# Minibinder variants against Cas2

The target was the bacterial CRISPR-associated endoribonuclease Cas2.

Target sequence: MDTEKYKMGWLIVAFDLPVLTPAQRKAATDFRKYLLDDGYLMVQFSVYARPCVSFARQETHIERLKKAIPPEGSIRAIFVTRAQWERSFVMTGSPAAPTNPEEIPEQMQFW

Starting binder sequence: SEAMRAHVLYVAEMLKEDMAEEGIELTPEDIEELKSIIRQIIEAPEARDGKALYNAISKMIEFMLRIHKRHDEEERRKNQ

Predicted structure:
């Protein structure tokens, strides 16, 4: 079965929009609302993802995005296939747990 | 919350319609699974849990693939 026939995956939209003026803030708010209204899910503050079940859906959402971009800022749209997603890495900064158990001596339990 | 539940339902309905445009109908069980996956994707950023987000996104890709493969198998049986 040729899954590339369907071109399923995620359309990732990442952006950096200016927010210094009231007009800029409204444009940024309107753009975020547009993304949510078009079925995107917020995965990070300025990164939204739309699941695309087919190539036709990907094309449709790209065309809508082109018409919805704000007048200022930068916007990137990247399509991630299943194969590409499987090759990605999850990396986290890890200050929440000790990086080394020996760095928490037993004497910290005197309290 | 009501807003998160409404958003989950909205996105699930849009994906159901996307599948229908490909000639694919989702069962009620498929729709409940889809809603669960969408909720996990929405909730993971709020918890700042990158592994949970990766897992939820992976579940969505696997869901879409499973649905397509099932549809293709059904179409082959119709053509026998």
């Amino acid at each position: 079965m040729d899954t590339e026939k369907y071109k399923m995956g995620w359309l990732i939209v990442a952006f950096d929009l200016p927010v210094l003026t009231p007009a800029q803030r409204k444009a940024a708010t309107d753009f975020r609302k547009y993304l949510l209204d078009d079925g995107y899910l917020m995965v990070q503050f300025s990164v939204y993802a739309r699941p695309c079940v087919s190539f036709a859906r990907q094309e449709t959402h790209i065309e809508r995005l082109k018409k919805a971009i704000p007048p200022e800022g930068s916007i990137r749209a990247i399509f991630v296939t299943r194969a590409q997603w499987e090759r990605s890495f999850v990396m986290t900064g890890s200050p929440a747990a000790p990086t080394n158990p020996e760095e928490i001596p037993e004497q910290m339990q005197f309290w | 919350s009501e807003a998160m539940r409404a958003h989950v339902l909205y996105v699930a309905e849009m994906l159901k319609e996307d599948m229908a445009e490909e000639g694919i109908e989702l069962t009620p069980e498929d729709i409940e699974e889809l809603k669960s996956i969408i909720r996990q994707i929405i909730e993971a950023p709020e918890a700042r849990d990158g592994k949970a987000l990766y897992n939820a996104i992976s579940k969505m890709i696997e869901f879409m693939l499973r649905i397509h493969k099932r549809h293709d198998e059904e179409e082959r049986r119709k053509n026998q």

Nothing here was measured: every structure and every effect on binding is a computed prediction.

## Tyrosine in place of Leu15, glutamate in place of Met64

After tyrosine replaced binder Leu15 and glutamate replaced Met64, predicted affinity was far lower than for the starting design, which remained the current lead. Met64, on helix 3, had rested against target Met8, Pro51 and Val53. Glutamate kept only Met8 of these and added a hydrogen bond to target Trp10, while Tyr15, on helix 1, touched target Val53 as well as Pro51. A charge in this nonpolar patch was plausibly costly, although the tyrosine may have contributed.

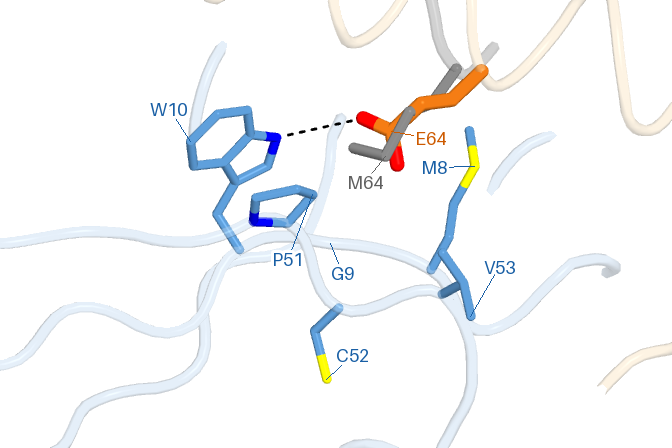
Glutamate (orange) in place of binder Met64 (gray), with target Met8, Trp10, Pro51 and Val53 in blue. Only one of the repeated predictions is pictured each time, with dashes for its possible hydrogen bonds; a bond that most other predictions lack is treated as absent in the text.

## Glycine in place of Leu15

The predicted consequence of glycine in place of Leu15 was weakened binding. Leucine had leaned on target Pro51, whereas glycine made no lasting contact, and binder Glu21 lost its salt bridge to target Arg57. Glycine probably left a gap and may also have loosened helix 1.

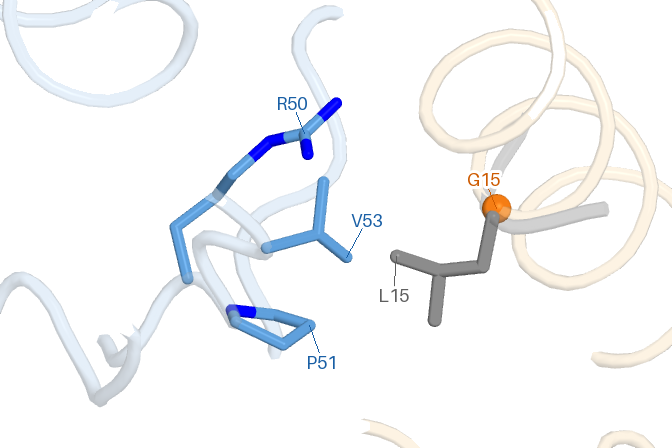
Glycine in place of binder Leu15, with target Arg50, Pro51 and Val53.

## Aspartate in place of Lys69

The binder was modified with aspartate in place of Lys69, and its predicted affinity fell. This helix 3 lysine had no stable partner on Cas2, and aspartate only grazed target Met1. The contacts did not explain the loss.

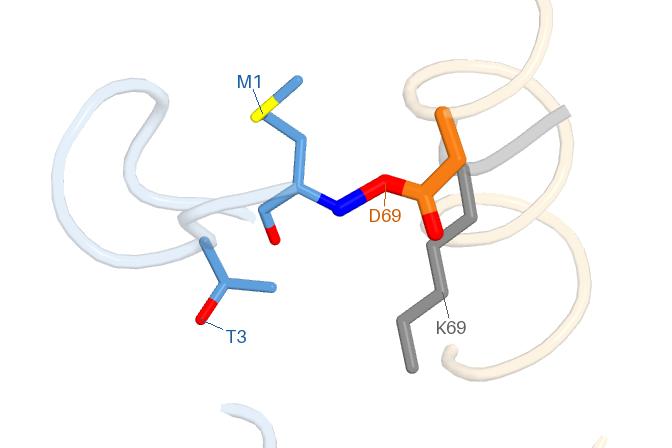
Aspartate in place of binder Lys69, with target Met1 and Thr3.

## Histidine in place of Asp18, methionine in place of His68

Histidine in place of Asp18, together with methionine in place of His68, greatly weakened predicted binding. Asp18, on helix 1, had formed salt bridges with target Arg50 and Arg57; histidine, largely uncharged, only touched and hydrogen-bonded to Arg57. Met68 still lay against target Tyr6, Met8 and Val53 but lacked the hydrogen bond to the Val53 backbone. Binder Glu22 also let go of target Ser54. Both mutations removed polar interactions, so either could have mattered.

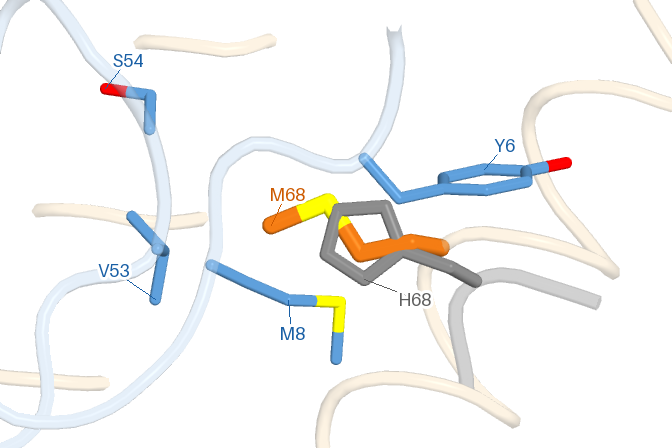
Methionine in place of binder His68, with target Tyr6, Met8, Val53 and Ser54.

## Glycine in place of Asp18, isoleucine in place of Met19

Glycine in place of Asp18 and isoleucine in place of Met19 yielded a binder expected to grip Cas2 far less firmly than the current lead. The complex could not be modelled reliably, leaving the new contacts unknown. Met19 had touched target Val53, and glycine had no carboxylate to offer the two target arginines.

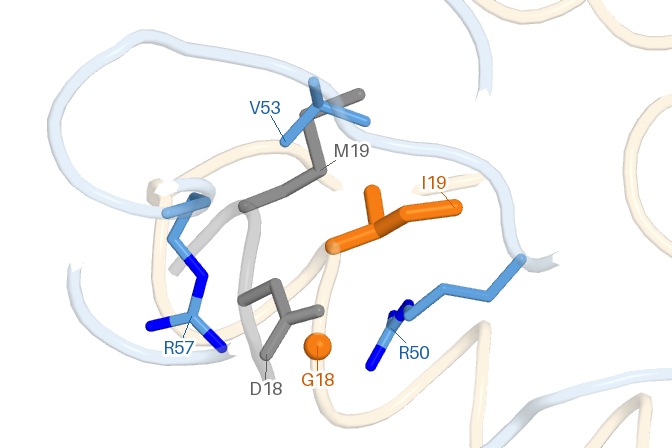
Glycine and isoleucine in place of binder Asp18 and Met19, with target Arg50, Val53 and Arg57.

## Glycine in place of Asp18

In the design with only glycine in place of Asp18, the computed bond with Cas2 was far weaker than in the current lead. Again no trustworthy placement emerged, so this mutation was damaging even with Met19 intact. The likeliest cause was loss of the salt bridges to target Arg50 and Arg57, perhaps compounded by a more flexible helix.

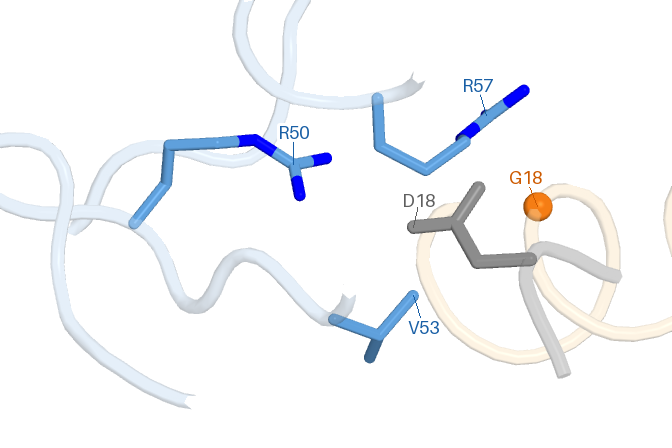
Glycine in place of binder Asp18, with target Arg50, Val53 and Arg57.

## Serine in place of Val11

After serine was put in place of Val11, predicted affinity was about the same. Valine, on helix 1, had sat against target Leu41, which the smaller, polar serine merely brushed. Binder Leu15 gained contact with target Val53, and binder Glu21 touched target Arg57 without its former salt bridge. The valine contact seemed dispensable, but the current lead was kept.

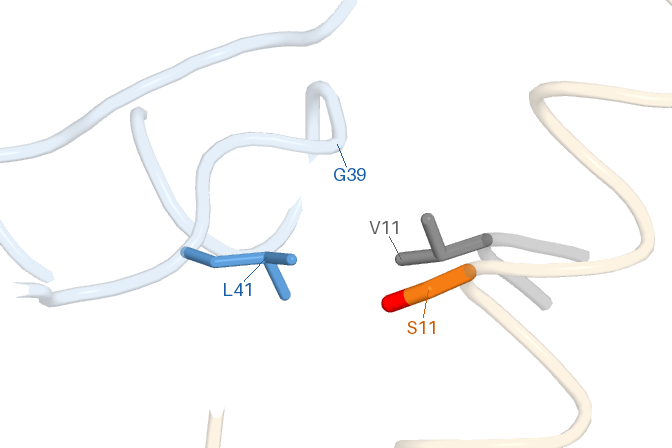
Serine in place of binder Val11, with target Gly39 and Leu41.

## Alanine in place of Pro45

Alanine in place of Pro45 improved predicted binding, and this design became the current lead. Both residues touched target Val43 from helix 2. Elsewhere, binder His7 and Tyr10 gained contact with target Trp111, while binder Met60 left target Pro51. Alanine suits a helix better than proline and may have let the binder settle more favorably.

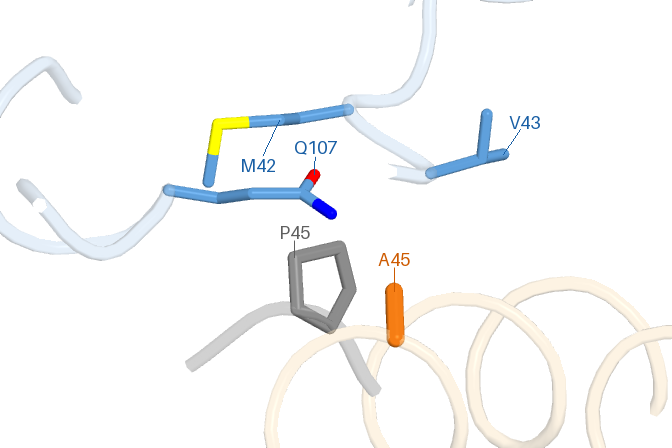
Alanine in place of binder Pro45, with target Met42, Val43 and Gln107.

## Valine in place of Ala3

The predicted consequence of valine in place of Ala3 was essentially preserved binding. Near the start of helix 1, alanine had only skimmed target Met108 and Trp111, and valine met both more fully. The extra nonpolar contact brought no clear benefit and was not carried forward.

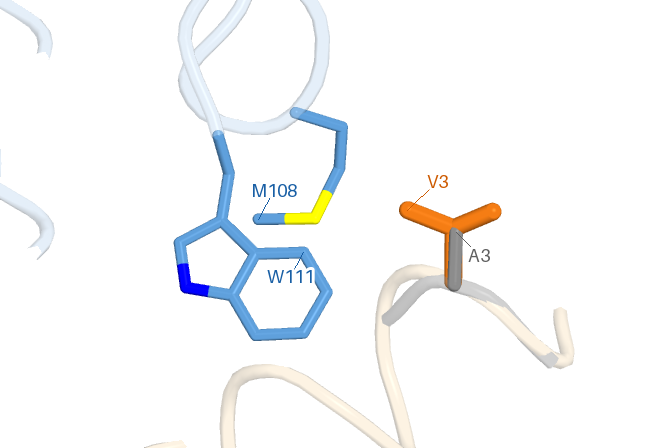
Valine in place of binder Ala3, with target Met108 and Trp111.

## Lysine in place of Asp18, proline in place of Arg48

The binder received lysine in place of Asp18 and proline in place of Arg48, and its predicted affinity fell sharply. No dependable structure of the complex resulted. Lysine would presumably be repelled by target Arg50 and Arg57, which aspartate had paired with. Binder Arg48, in a loop, had hydrogen-bonded to target Thr99, and the proline's share of the loss could not be separated.

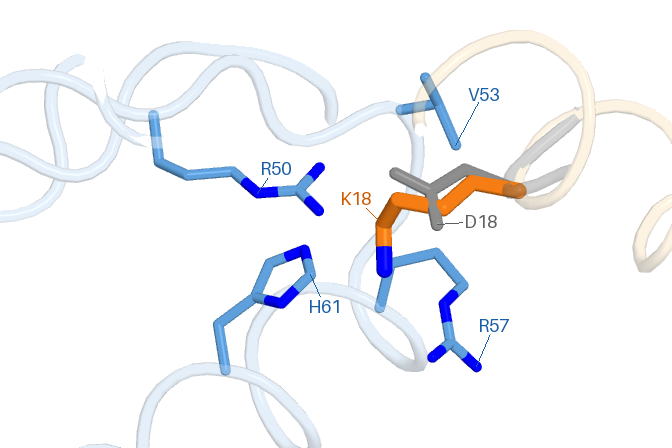
Lysine in place of binder Asp18, overlaid on the earlier design's pose, with target Arg50, Val53, Arg57 and His61.

## Methionine in place of Ile57, leucine in place of Ile61

Methionine in place of Ile57 and leucine in place of Ile61 improved predicted binding, and both joined Ala45 in the current lead. These helix 3 positions kept their contacts with target Trp10 and Trp85, and position 61 with target Arg82. Met57 additionally reached target Val43 and made a backbone hydrogen bond with Trp10, while Leu61 reached target Gly9.

Nearby, binder Tyr54 gained a hydrogen bond to the target Trp85 backbone, and binder Met60 and Met64 picked up target Pro51 and Cys52, respectively. Side chains without isoleucine's branch near the backbone may have fitted better around the tryptophans, though neither mutation was tested alone.

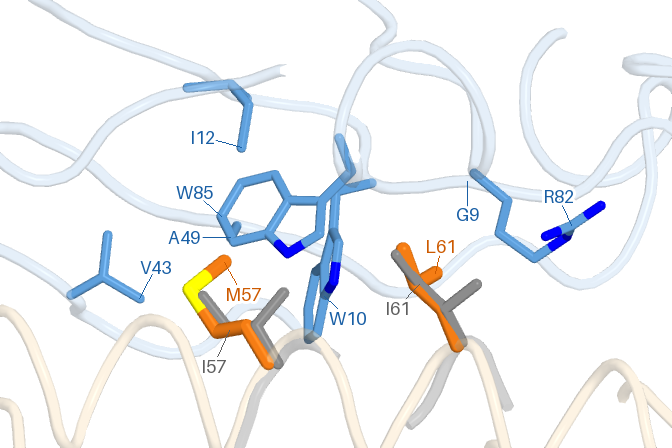
Methionine and leucine in place of binder Ile57 and Ile61, with target Gly9, Trp10, Val43, Arg82 and Trp85.

## Glutamine in place of Arg48

Glutamine in place of Arg48 yielded a binder expected to grip Cas2 about as firmly as the current lead. The loop arginine had by then been lying against target Ile104, and glutamine found no consistent partner. That contact apparently mattered little, and arginine stayed.

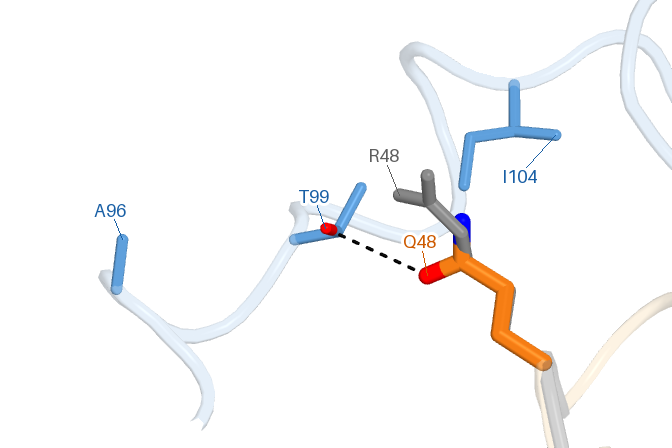
Glutamine in place of binder Arg48, with target Ala96, Thr99 and Ile104.

## Asparagine in place of Ile41, glutamate in place of Leu61

In the design with asparagine in place of Ile41 and glutamate in place of Leu61, the modelled bond with Cas2 was far weaker than in the current lead. Asn41 kept target Leu41 but lost target Trp10. Along helix 2, binder Ile38 and Ile42 parted from target Leu41, and binder Ala45 from target Val43. Glu61 hydrogen-bonded to target Trp10 but lost Gly9 and sat near the like charge of target Glu86. Polar groups probably suited this hydrophobic surface poorly, with repulsion a possible added cost.

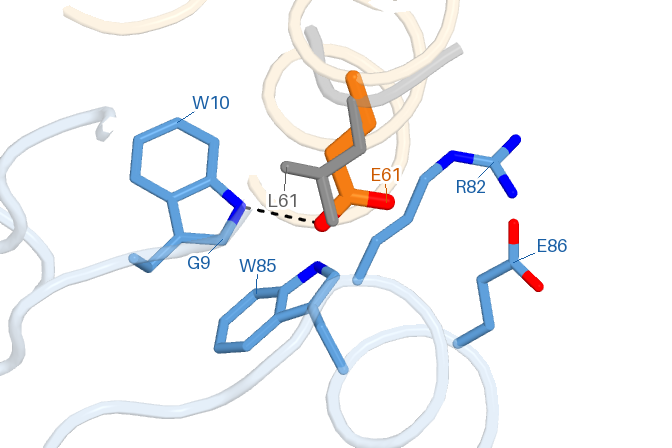
Glutamate in place of binder Leu61, with target Trp10, Arg82, Trp85 and Glu86.

## Phenylalanine in place of Tyr10, isoleucine in place of Met64

After phenylalanine was put in place of Tyr10 and isoleucine in place of Met64, predicted affinity was about the same, and neither was retained. Phe10 still touched target Asp37 but lost the hydrogen bond to its backbone and the contact with target Trp111. Ile64 kept target Met8 and Val53 while giving up Pro51 and Cys52. Staying nonpolar may have mattered more at position 64 than making every contact.

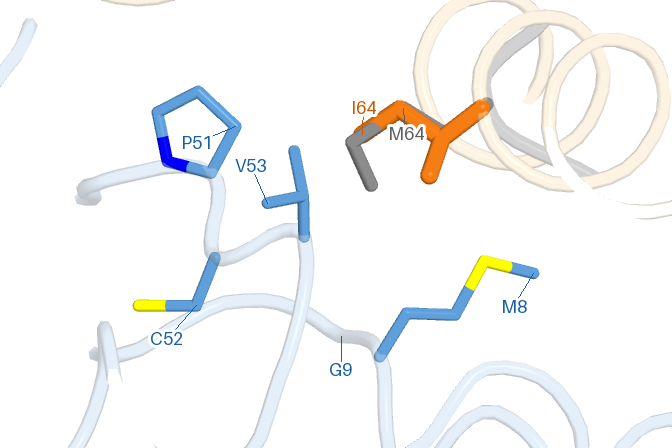
Isoleucine in place of binder Met64, with target Met8, Pro51, Cys52 and Val53.

## Phenylalanine in place of Leu15

The computed consequence of phenylalanine in place of Leu15 was roughly preserved binding, so leucine stayed. The ring kept target Pro51 and added Val53, but binder Glu21 lost its salt bridge to target Arg57, and binder Met64 left target Cys52. Gains and losses may have cancelled.

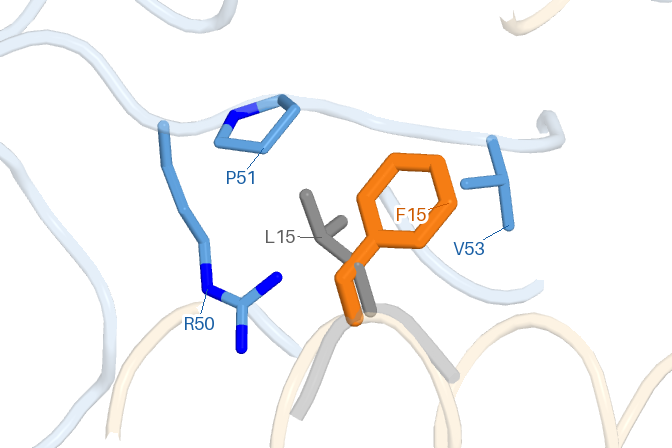
Phenylalanine in place of binder Leu15, with target Arg50, Pro51 and Val53.

## Methionine in place of Tyr10

The binder was given methionine in place of Tyr10, and its predicted affinity held about steady. Like phenylalanine, methionine touched target Asp37 without the backbone hydrogen bond or the contact with target Trp111. Neither hydroxyl nor ring appeared essential, and the current lead stood.

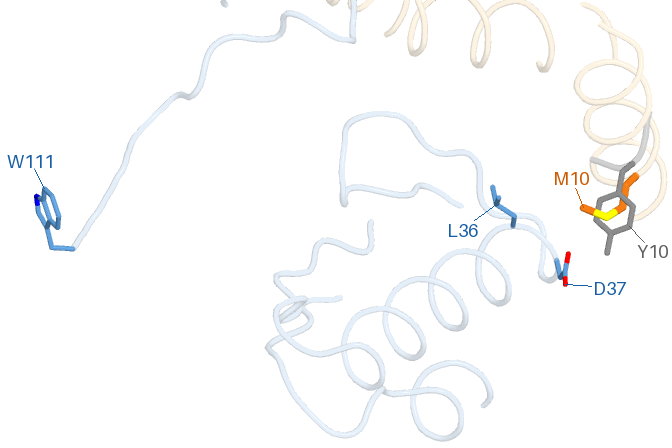
Methionine in place of binder Tyr10, with target Leu36, Asp37 and Trp111.

## Lysine in place of Ala6

Lysine in place of Ala6 had no clear effect on predicted binding and was not adopted. Neither residue at this helix 1 position made lasting contact with Cas2, which probably explained the tolerance.

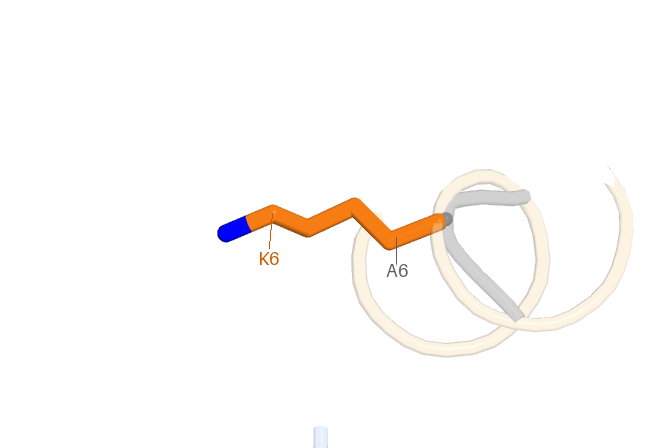
Lysine in place of binder Ala6, with no target residue near enough to show.

## The final design and what Cas2 favored

The best design carried alanine in place of Pro45, methionine in place of Ile57 and leucine in place of Ile61. It was predicted to bind far better than the starting design, with a confidently modelled interface.

Final binder sequence: SEAMRAHVLYVAEMLKEDMAEEGIELTPEDIEELKSIIRQIIEAAEARDGKALYNAMSKMLEFMLRIHKRHDEEERRKNQ

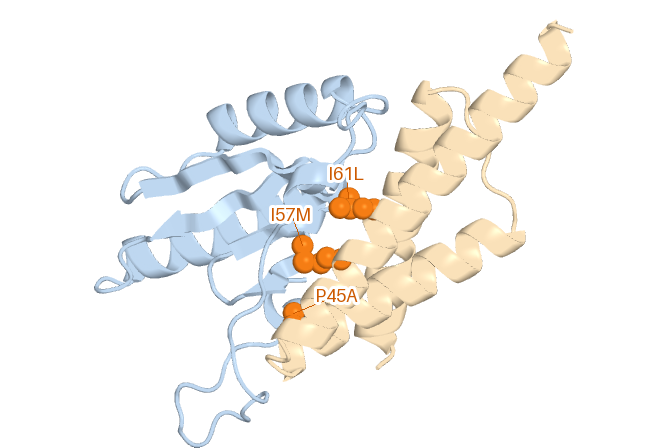
The final complex, with Cas2 in pale blue, the binder in pale orange and the mutated side chains as orange spheres.

The predictions favored aspartate at binder position 18, facing target Arg50 and Arg57; every design that replaced it fared far worse. They also favored a broad nonpolar face: binder Met57 and Leu61 together against target Trp10 and Trp85, binder Ile41 against target Trp10 and Leu41, and substantial hydrophobic side chains at binder positions 15 and 64 near target Pro51 and Val53. Alanine was preferred to proline at binder position 45, while positions 3, 6, 10, 11 and 48 each tolerated a substitution.

The predictions argued against glycine at binder positions 15 and 18 and aspartate at 69. Polar or acidic residues at 41, 61 and 64 also looked best avoided, although that evidence came only from paired mutations.